# Mutations in a minibinder directed at a Diprioninae NPC2 homolog

## The starting design

The starting design is a 93-residue minibinder that lays its β-strands against a mostly loop-built surface of the protein NPC2 homolog from Diprioninae. All structures and binding outcomes described here are computed, and none has been measured.

Target sequence: MMREIFAFSLVLVLASESAFATTVLKCGTNDPFPDSNTVKIANCGEPPCFLKKGTIVSVELKFKPTRNVNTLTTKATGALNGGFPQPFESVDGSNACDYIFDVSGSKVDCPLTKDTEYIYKRRFPISRKYPVTNVNVHWALVENNEDIACFEVPAQIKK

Starting design: MKKLPIQIFVDELDDGGYDYVITFRDKKGEEVYKMIEESEDMIKFVIEVSKDYPDYEVLASAYYYGDPDEILKILENARKRFEKAGITLTINN

Predicted complex (target, then binder):
């Protein structure tokens, strides 16, 4: 009986996974909407994404490097109401190689192979110090000041 | 002729007090992020920043969350104090 019940529970998990896909923007372009399967931000389908202070938001980014990548750094910033981008201290500048998985879900280390699909998975703590306001989130994985992957998404910081 | 944009965010707290977040980029291009709990201290901090940037036009932009009646009184007082120091304050909604 319990095995049969768990099979039905897997259906509910699949329905939850459809809520992971997030509509985001490509960095540095005027493209209205990137591929919805590229980015998954917890509890965000259509922007603005709500970022509740004191919580942790899961961020996933699928990417396929166009070259071999030896190092990778997270560049995560927020532009508060169109101001200068400000670093999200909890994640900005971290070694992104620590957060890379292959498509089977196994953790991998840098270097990353050209034309191979990877998944970046990061926990994004939302500091209680952030103001309640609009923010444009910029999230890039960079090597030597070159974007290997990047997205932007309108968000709102909430109490 | 150089411009120094400063953002000020005013958040009303559940107990009726306020938090003030001031942020800008300093002369080295590094982010400054200051959290202050009193309006007088927020005003003094922005004026002191302006004194460190005598060759800049200091442009403050304020945003707020909470009761506009009380918050706008605070921000209009800040605007008057900033004008005496040569600081332009724009109040947004």
């Amino acid at each position: 009986m319990m095995r049969e019940i768990f099979a039905f529970s897997l259906v509910l998990v699949l329905a939850s996974e459809s809520a992971f896909a997030t509509t985001v923007l490509k960095c540095g372009t005027n493209d209205p909407f990137p591929d919805s399967n590229t980015v998954k931000i917890a509890n965000c389908g259509e922007p603005p994404c709500f970022l509740k202070k004191g919580t942790i938001v899961s961020v996933e980014l699928k990417f396929k490097p166009t070259r071999n990548v030896n190092t990778l750094t997270t560049k995560a910033t927020g532009a508060l109401n169109g101001g200068f981008p400000q670093p999200f201290e909890s994640v900005d500048g971290s070694n992104a190689c620590d957060y890379i998985f292959d498509v089977s879900g196994s953790k991998v280390d840098c270097p990353l192979t050209k034309d191979t699909e990877y998944i970046y998975k990061r926990r994004f703590p939302i500091s209680r110090k952030y103001p309640v306001t609009n923010v444009n989130v910029h999230w890039a994985l960079v090597e030597n000041n070159e974007d290997i992957a990047c997205f932007e998404v309108p968000a709102q910081i909430k109490k | 002729m150089k411009k120094l944009p400063i953002q000020i965010f005013v958040d009303e707290l559940d107990d009726g007090g306020y938090d003030y977040v001031i942020t800008f980029r300093d002369k080295k291009g590094e982010e400054v992020y200051k959290m202050i709990e009193e309006s007088e201290d927020m005003i003094k901090f922005v004026i002191e920043v302006s004194k460190d940037y005598p060759d800049y036009e200091v442009l403050a932009s304020a945003y707020y969350y909470g009761d506009p009646d009380e918050i706008l009184k605070i921000l209009e007082n800040a605007r008057k104090r900033f004008e005496k120091a040569g600081i332009t304050l724009t109040i947004n909604n």

On the binder's first strand, Gln7 hydrogen-bonds to the backbone of target Leu80, Phe9 rests against target Leu80, Pro131 and Thr133, and Asp11 meets target Pro131 and Val132. Binder Glu12 and Asp14 engage target Lys159. The second and third strands face the target loop from Phe84 to Pro87 through binder Thr23, Arg25 and Glu31, while binder Tyr33 and Met35 reach target Lys129. On the fourth strand, Tyr63 lies against target Asn81, and Tyr65 against target Val132 and Lys159.

Each step mutates the binder and is compared with the working design, the best variant up to that point.

## Arg25 to Thr

Changing Arg25 to Thr gives weaker computed binding to the target. From the second strand, the arginine lies against target Phe84 and hydrogen-bonds to the backbone of target Pro85. The variant cannot be placed reliably, so its contacts are unknown, but a short, branched threonine may not reach this loop. Arg25 stays in the working design.

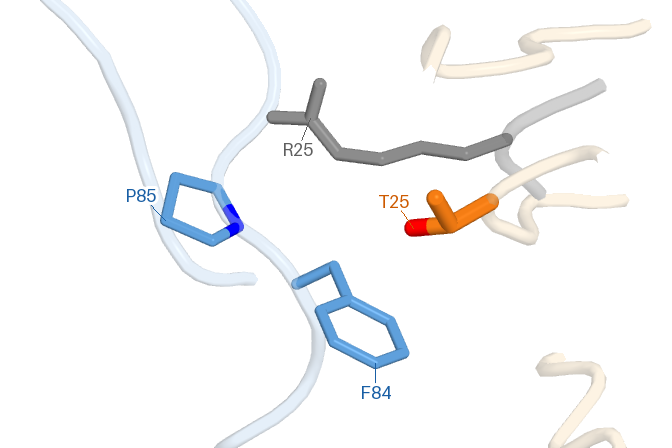
Arg25 to Thr beside target Phe84 and Pro85, with the old side chain in gray, the new one in orange and the target's residues in blue. Dashes in these pictures mark polar contacts in a single prediction; the discussion ignores those that don't recur across predictions.

## Asp11 to Glu

When Asp11 to Glu is introduced, the predicted complex is weaker. The first-strand aspartate fits against target Pro131 and Val132 and hydrogen-bonds to the latter's backbone. No dependable structure emerges for the variant. Since glutamate preserves the charge, its extra methylene is the likely difficulty in this close fit. The mutation is not kept.

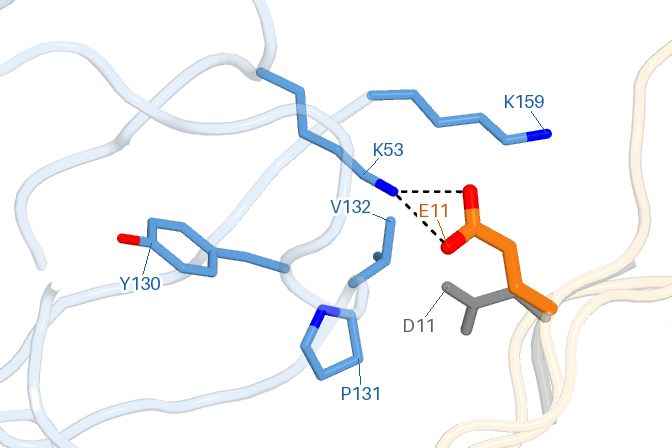
Asp11 to Glu, with target Lys53, Tyr130, Pro131, Val132 and Lys159.

## Tyr65 to Met

Tyr65 to Met can be regarded as a large downgrade to predicted binding. The fourth-strand tyrosine offers a broad, rigid face to target Val132 and Lys159. Flexible methionine plausibly cannot replace that surface, although how this variant sits on the target is uncertain. The working design retains Tyr65.

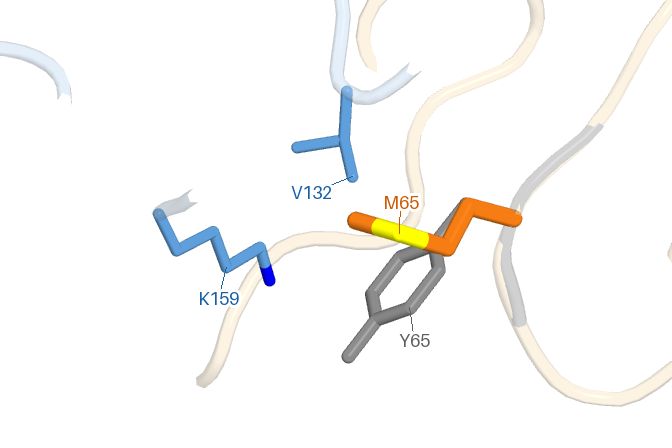
Tyr65 to Met, overlaid on the earlier design's pose, with target Val132 and Lys159.

## Phe9 to Met

Phe9 to Met probably leaves the binder holding the target far less tightly, according to the prediction. On the first strand, the phenyl ring spans target Leu80, Pro131 and Thr133, bridging separate stretches of the target chain. Methionine's contacts are unresolved, but the loss suggests that hydrophobicity is not enough without the ring's shape. Phe9 remains.

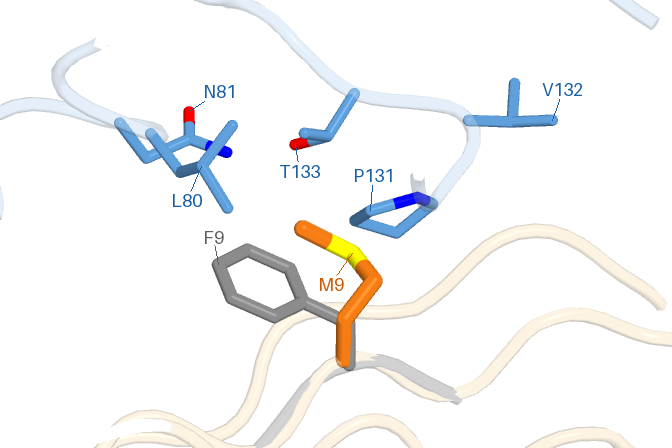
Phe9 to Met, overlaid on the earlier design's pose, with target Leu80, Asn81, Pro131, Val132 and Thr133.

## Glu31 to Pro

With Glu31 to Pro, the predicted affinity for the target rises sharply. The third-strand glutamate lies against target Gln86 and Pro87, whereas proline retains only the contact with target Pro87. The contacts therefore do not explain the gain. Proline may stiffen the local backbone, or spare a charged group an unfavorable setting. Pro31 is carried forward.

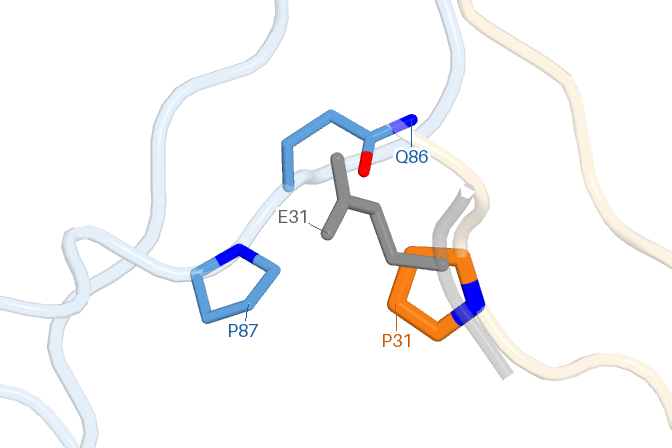
Glu31 to Pro, with target Gln86 and Pro87.

## Arg25 to Gln

For Arg25 to Gln, the computed result is tighter binding. Glutamine keeps the contact with target Phe84 but gives up the hydrogen bond to the backbone of target Pro85. Elsewhere, binder Asp11 gains a salt bridge with target Lys53, binder Pro31 reaches target Phe84, and the backbone of binder Val32 hydrogen-bonds to target Gln86.

Glutamine may be long enough to cover the target's ring while letting the neighboring strands settle. The shorter threonine may lack that reach, though it was tried without Pro31. Gln25 joins the working design.

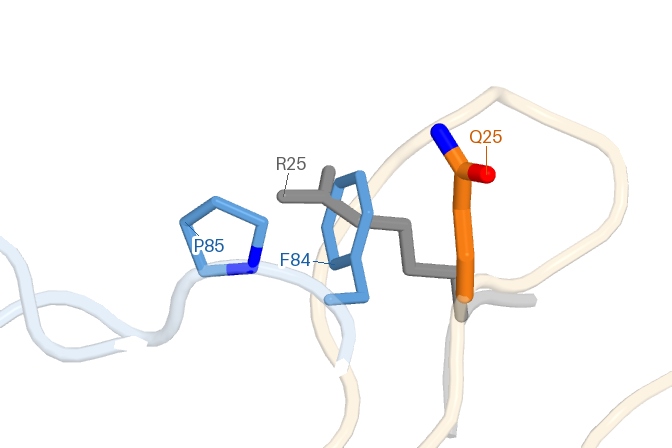
Arg25 to Gln, with target Phe84 and Pro85.

## Phe9 to Ile and Tyr33 to His

When Phe9 to Ile and Tyr33 to His are introduced together, the modelled complex is much weaker. Isoleucine removes the ring between target Leu80 and Pro131. Histidine replaces a third-strand tyrosine that touches target Gln86 and hydrogen-bonds to the backbone of target Lys129. The variant has no trustworthy placement, and the effects cannot be separated, although the earlier methionine result makes position 9 a plausible contributor. Neither mutation is kept.

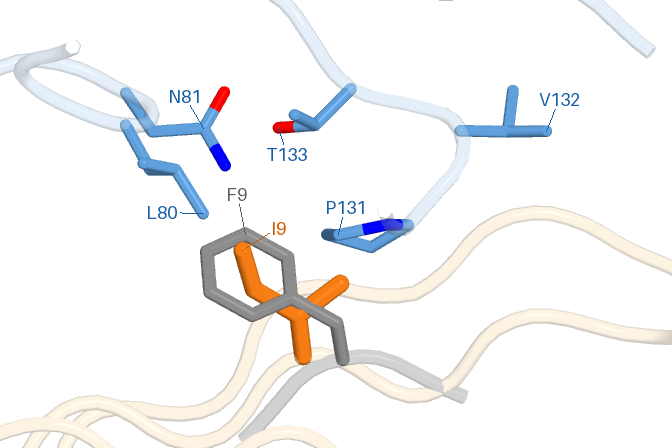
Phe9 to Ile, with target Leu80, Asn81, Pro131, Val132 and Thr133.

## Glu12 to Ala

Glu12 to Ala is best read as roughly neutral for predicted binding. This first-strand residue hydrogen-bonds to target Lys159 through its backbone, and alanine does the same. The acidic side chain thus appears to contribute little. The working design keeps Glu12.

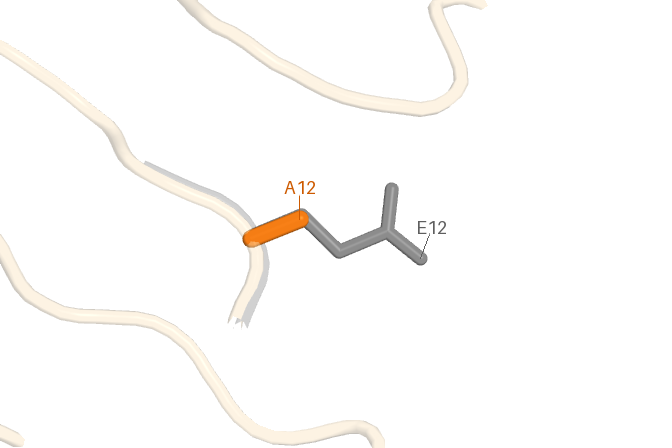
Glu12 to Ala, with no target residue near enough to be drawn.

## Tyr63 to Thr

Tyr63 to Thr is expected to leave the binder attached less tightly. On the fourth strand, the ring's packing against target Asn81 gives way to a hydrogen bond with the same residue, and binder Pro31 loses contact with target Phe84. The new bond, which must compete with water, probably does not repay the lost packing. Tyr63 is retained.

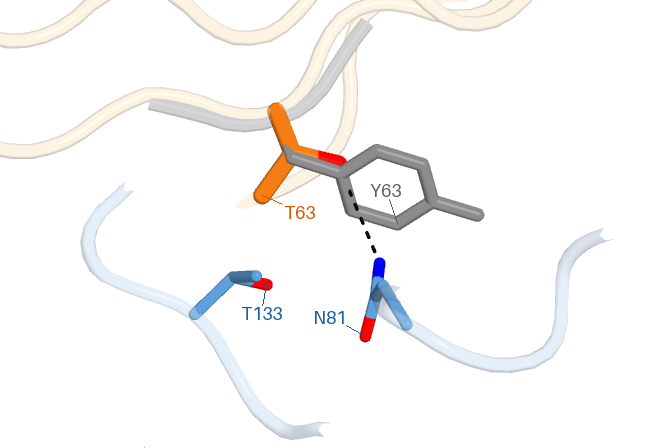
Tyr63 to Thr, with target Asn81 and Thr133.

## Gln25 to Arg and Tyr65 to Val

With Gln25 to Arg and Tyr65 to Val, the modelled affinity falls steeply. Arginine still meets target Phe84 and restores the bond to the backbone of target Pro85, while valine touches target Val132 but no longer Lys159. Binder Pro5 and Val21 gain contacts with target Phe84 and Pro131, respectively. However, the salt bridges from binder Asp11 to target Lys53 and from binder Asp14 to target Lys159 disappear, as does the contact of binder Pro31 with target Phe84. Earlier single mutations suggest that both positions could contribute to the loss, and the pair is set aside.

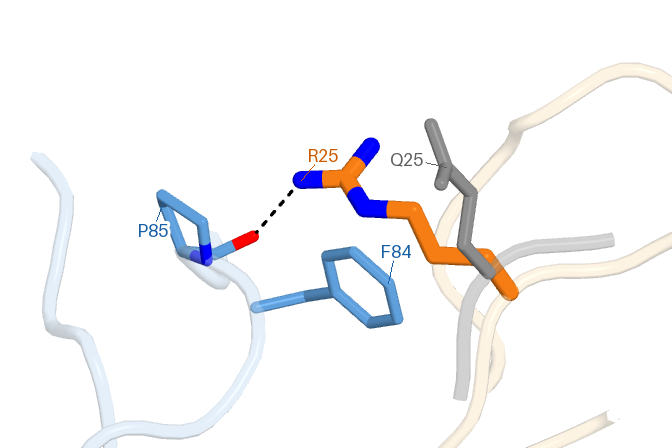
Gln25 to Arg, with target Phe84 and Pro85.

## Phe24 to Leu and Tyr65 to Arg

Much weaker binding is computed for Phe24 to Leu combined with Tyr65 to Arg. Position 24, on the second strand, only grazes target Phe84 and Gln86 with either side chain. Arg65 keeps the contact with target Val132 but loses target Lys159, and binder Asp11 parts from target Lys53 and Pro131. A positive charge near the target's lysines may be unfavorable, though an effect of Leu24 on the binder's fold cannot be excluded. The working design is unchanged.

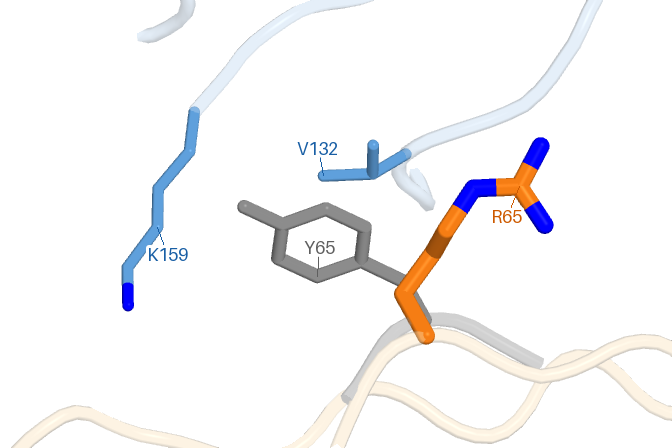
Tyr65 to Arg, with target Val132 and Lys159.

## Glu30 to Trp and Pro31 to Tyr

When Glu30 to Trp and Pro31 to Tyr are introduced, the predicted complex is far weaker. Beforehand, Glu30 merely brushes target Phe84, while Pro31 nestles against target Phe84 and Pro87. The variant's binding geometry is uncertain. Adjacent bulky rings may crowd the third strand against this loop, and any backbone restraint from proline is lost. Both mutations are discarded.

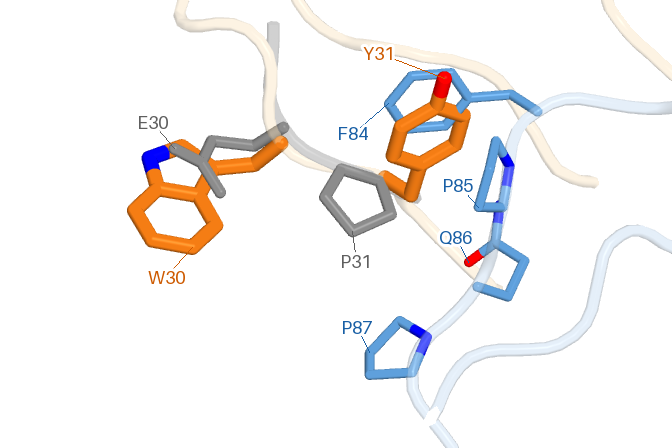
Pro31 to Tyr and Glu30 to Trp, overlaid on the earlier design's pose, with target Phe84, Pro85, Gln86 and Pro87.

## Tyr33 to Phe and Met35 to Phe

Tyr33 to Phe with Met35 to Phe amounts to an upgrade in predicted binding. Lacking the hydroxyl, Phe33 loses the hydrogen bond to the backbone of target Lys129, but it stays against target Gln86 and now lies along target Lys129, Tyr130 and Pro131. Phe35 preserves methionine's contact with target Lys129, and binder Val21 gains one with target Pro131. Broader nonpolar packing by the third strand is a reasonable explanation, though neither mutation can be credited alone. Both are carried forward.

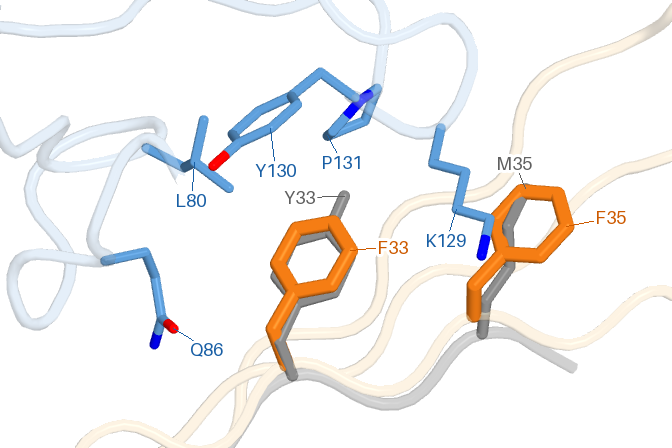
Tyr33 to Phe and Met35 to Phe, with target Leu80, Gln86, Lys129, Tyr130 and Pro131.

## Asp14 to Leu and Phe24 to Leu

Asp14 to Leu and Phe24 to Leu are expected to leave the target less tightly bound. In a binder loop, Leu14 trades the salt bridge with target Lys159 for a glancing contact, while position 24 remains marginal to the interface. Binder Tyr63 shifts from target Asn81 to target Val132 and Lys159, binder Tyr65 loses target Val132, and binder Phe33 loses target Pro131. The missing charge pair may underlie this rearrangement, but Leu24 is never examined alone. Neither mutation is adopted.

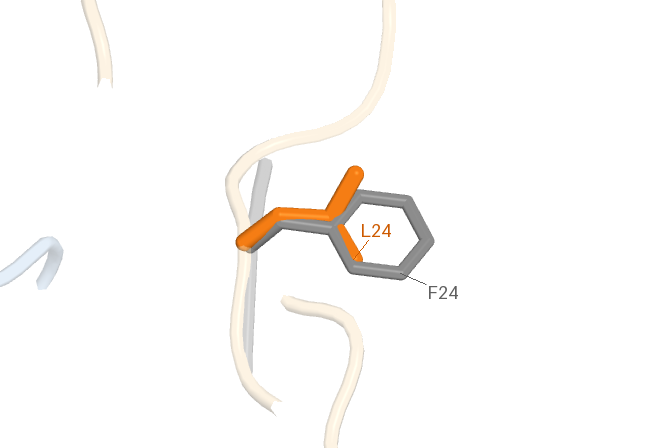
Phe24 to Leu, with no target residue near enough to be drawn.

## Lys73 to Glu

With Lys73 to Glu, the predicted affinity stays about where it was. The position lies on the binder's second helix, and neither side chain makes a lasting contact with the target, which probably explains why charge reversal matters so little. Lys73 is kept.

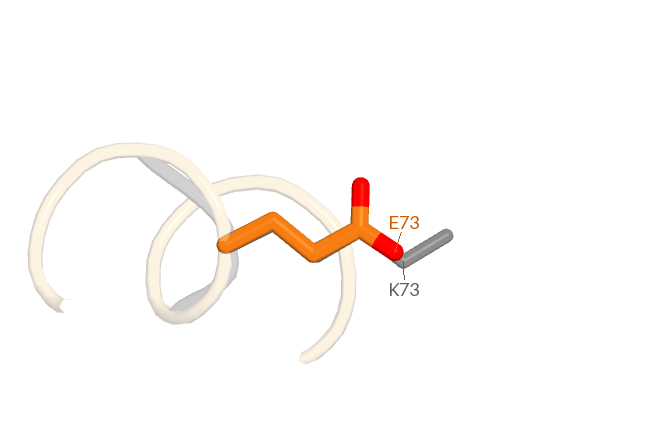
Lys73 to Glu, with no target residue near enough to be drawn.

## The resulting design

The best design of the series carries Arg25 to Gln, Glu31 to Pro, Tyr33 to Phe and Met35 to Phe. It is predicted to bind far better than the starting design, and its interface is modelled with confidence.

Final design: MKKLPIQIFVDELDDGGYDYVITFQDKKGEPVFKFIEESEDMIKFVIEVSKDYPDYEVLASAYYYGDPDEILKILENARKRFEKAGITLTINN

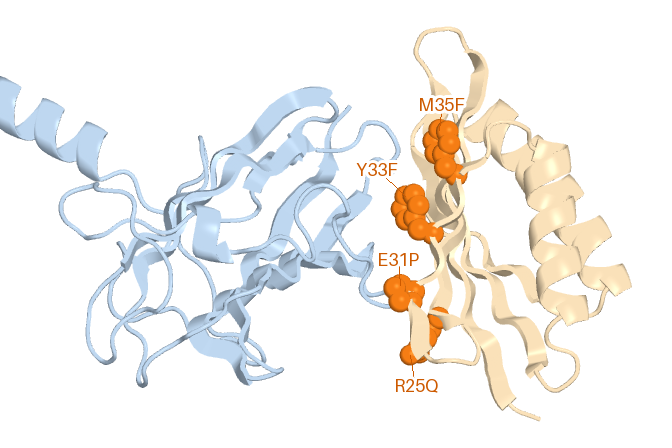
The whole final complex, with the target in pale blue, the binder in pale orange and the side chains that differ from the start as orange spheres.

## What the target asks of a binder

The predictions favor aromatic rings across the binder's sheet: Phe9 between target Leu80 and Pro131, Tyr65 against target Val132 and Lys159, Tyr63 on target Asn81, and the Phe33 and Phe35 pair around target Lys129. Opposite the target loop from Phe84 to Pro87, they favor a compact proline at binder position 31 and a neutral glutamine at 25. They also favor keeping binder Asp11 and Asp14, which pair with target Lys53 and Lys159, although the evidence for Asp14 comes from a double mutation. Binder positions 12 and 73 tolerate the substitutions tried.

The predictions disfavor the nonaromatic replacements tried at binder positions 9, 63 and 65, a longer acid at 11, threonine at 25, and bulky rings at 30 and 31 together. At positions 25, 33 and 63, the preferred variant is the one without the hydrogen bond, which suggests that close packing on this surface should not be sacrificed merely to add a polar contact.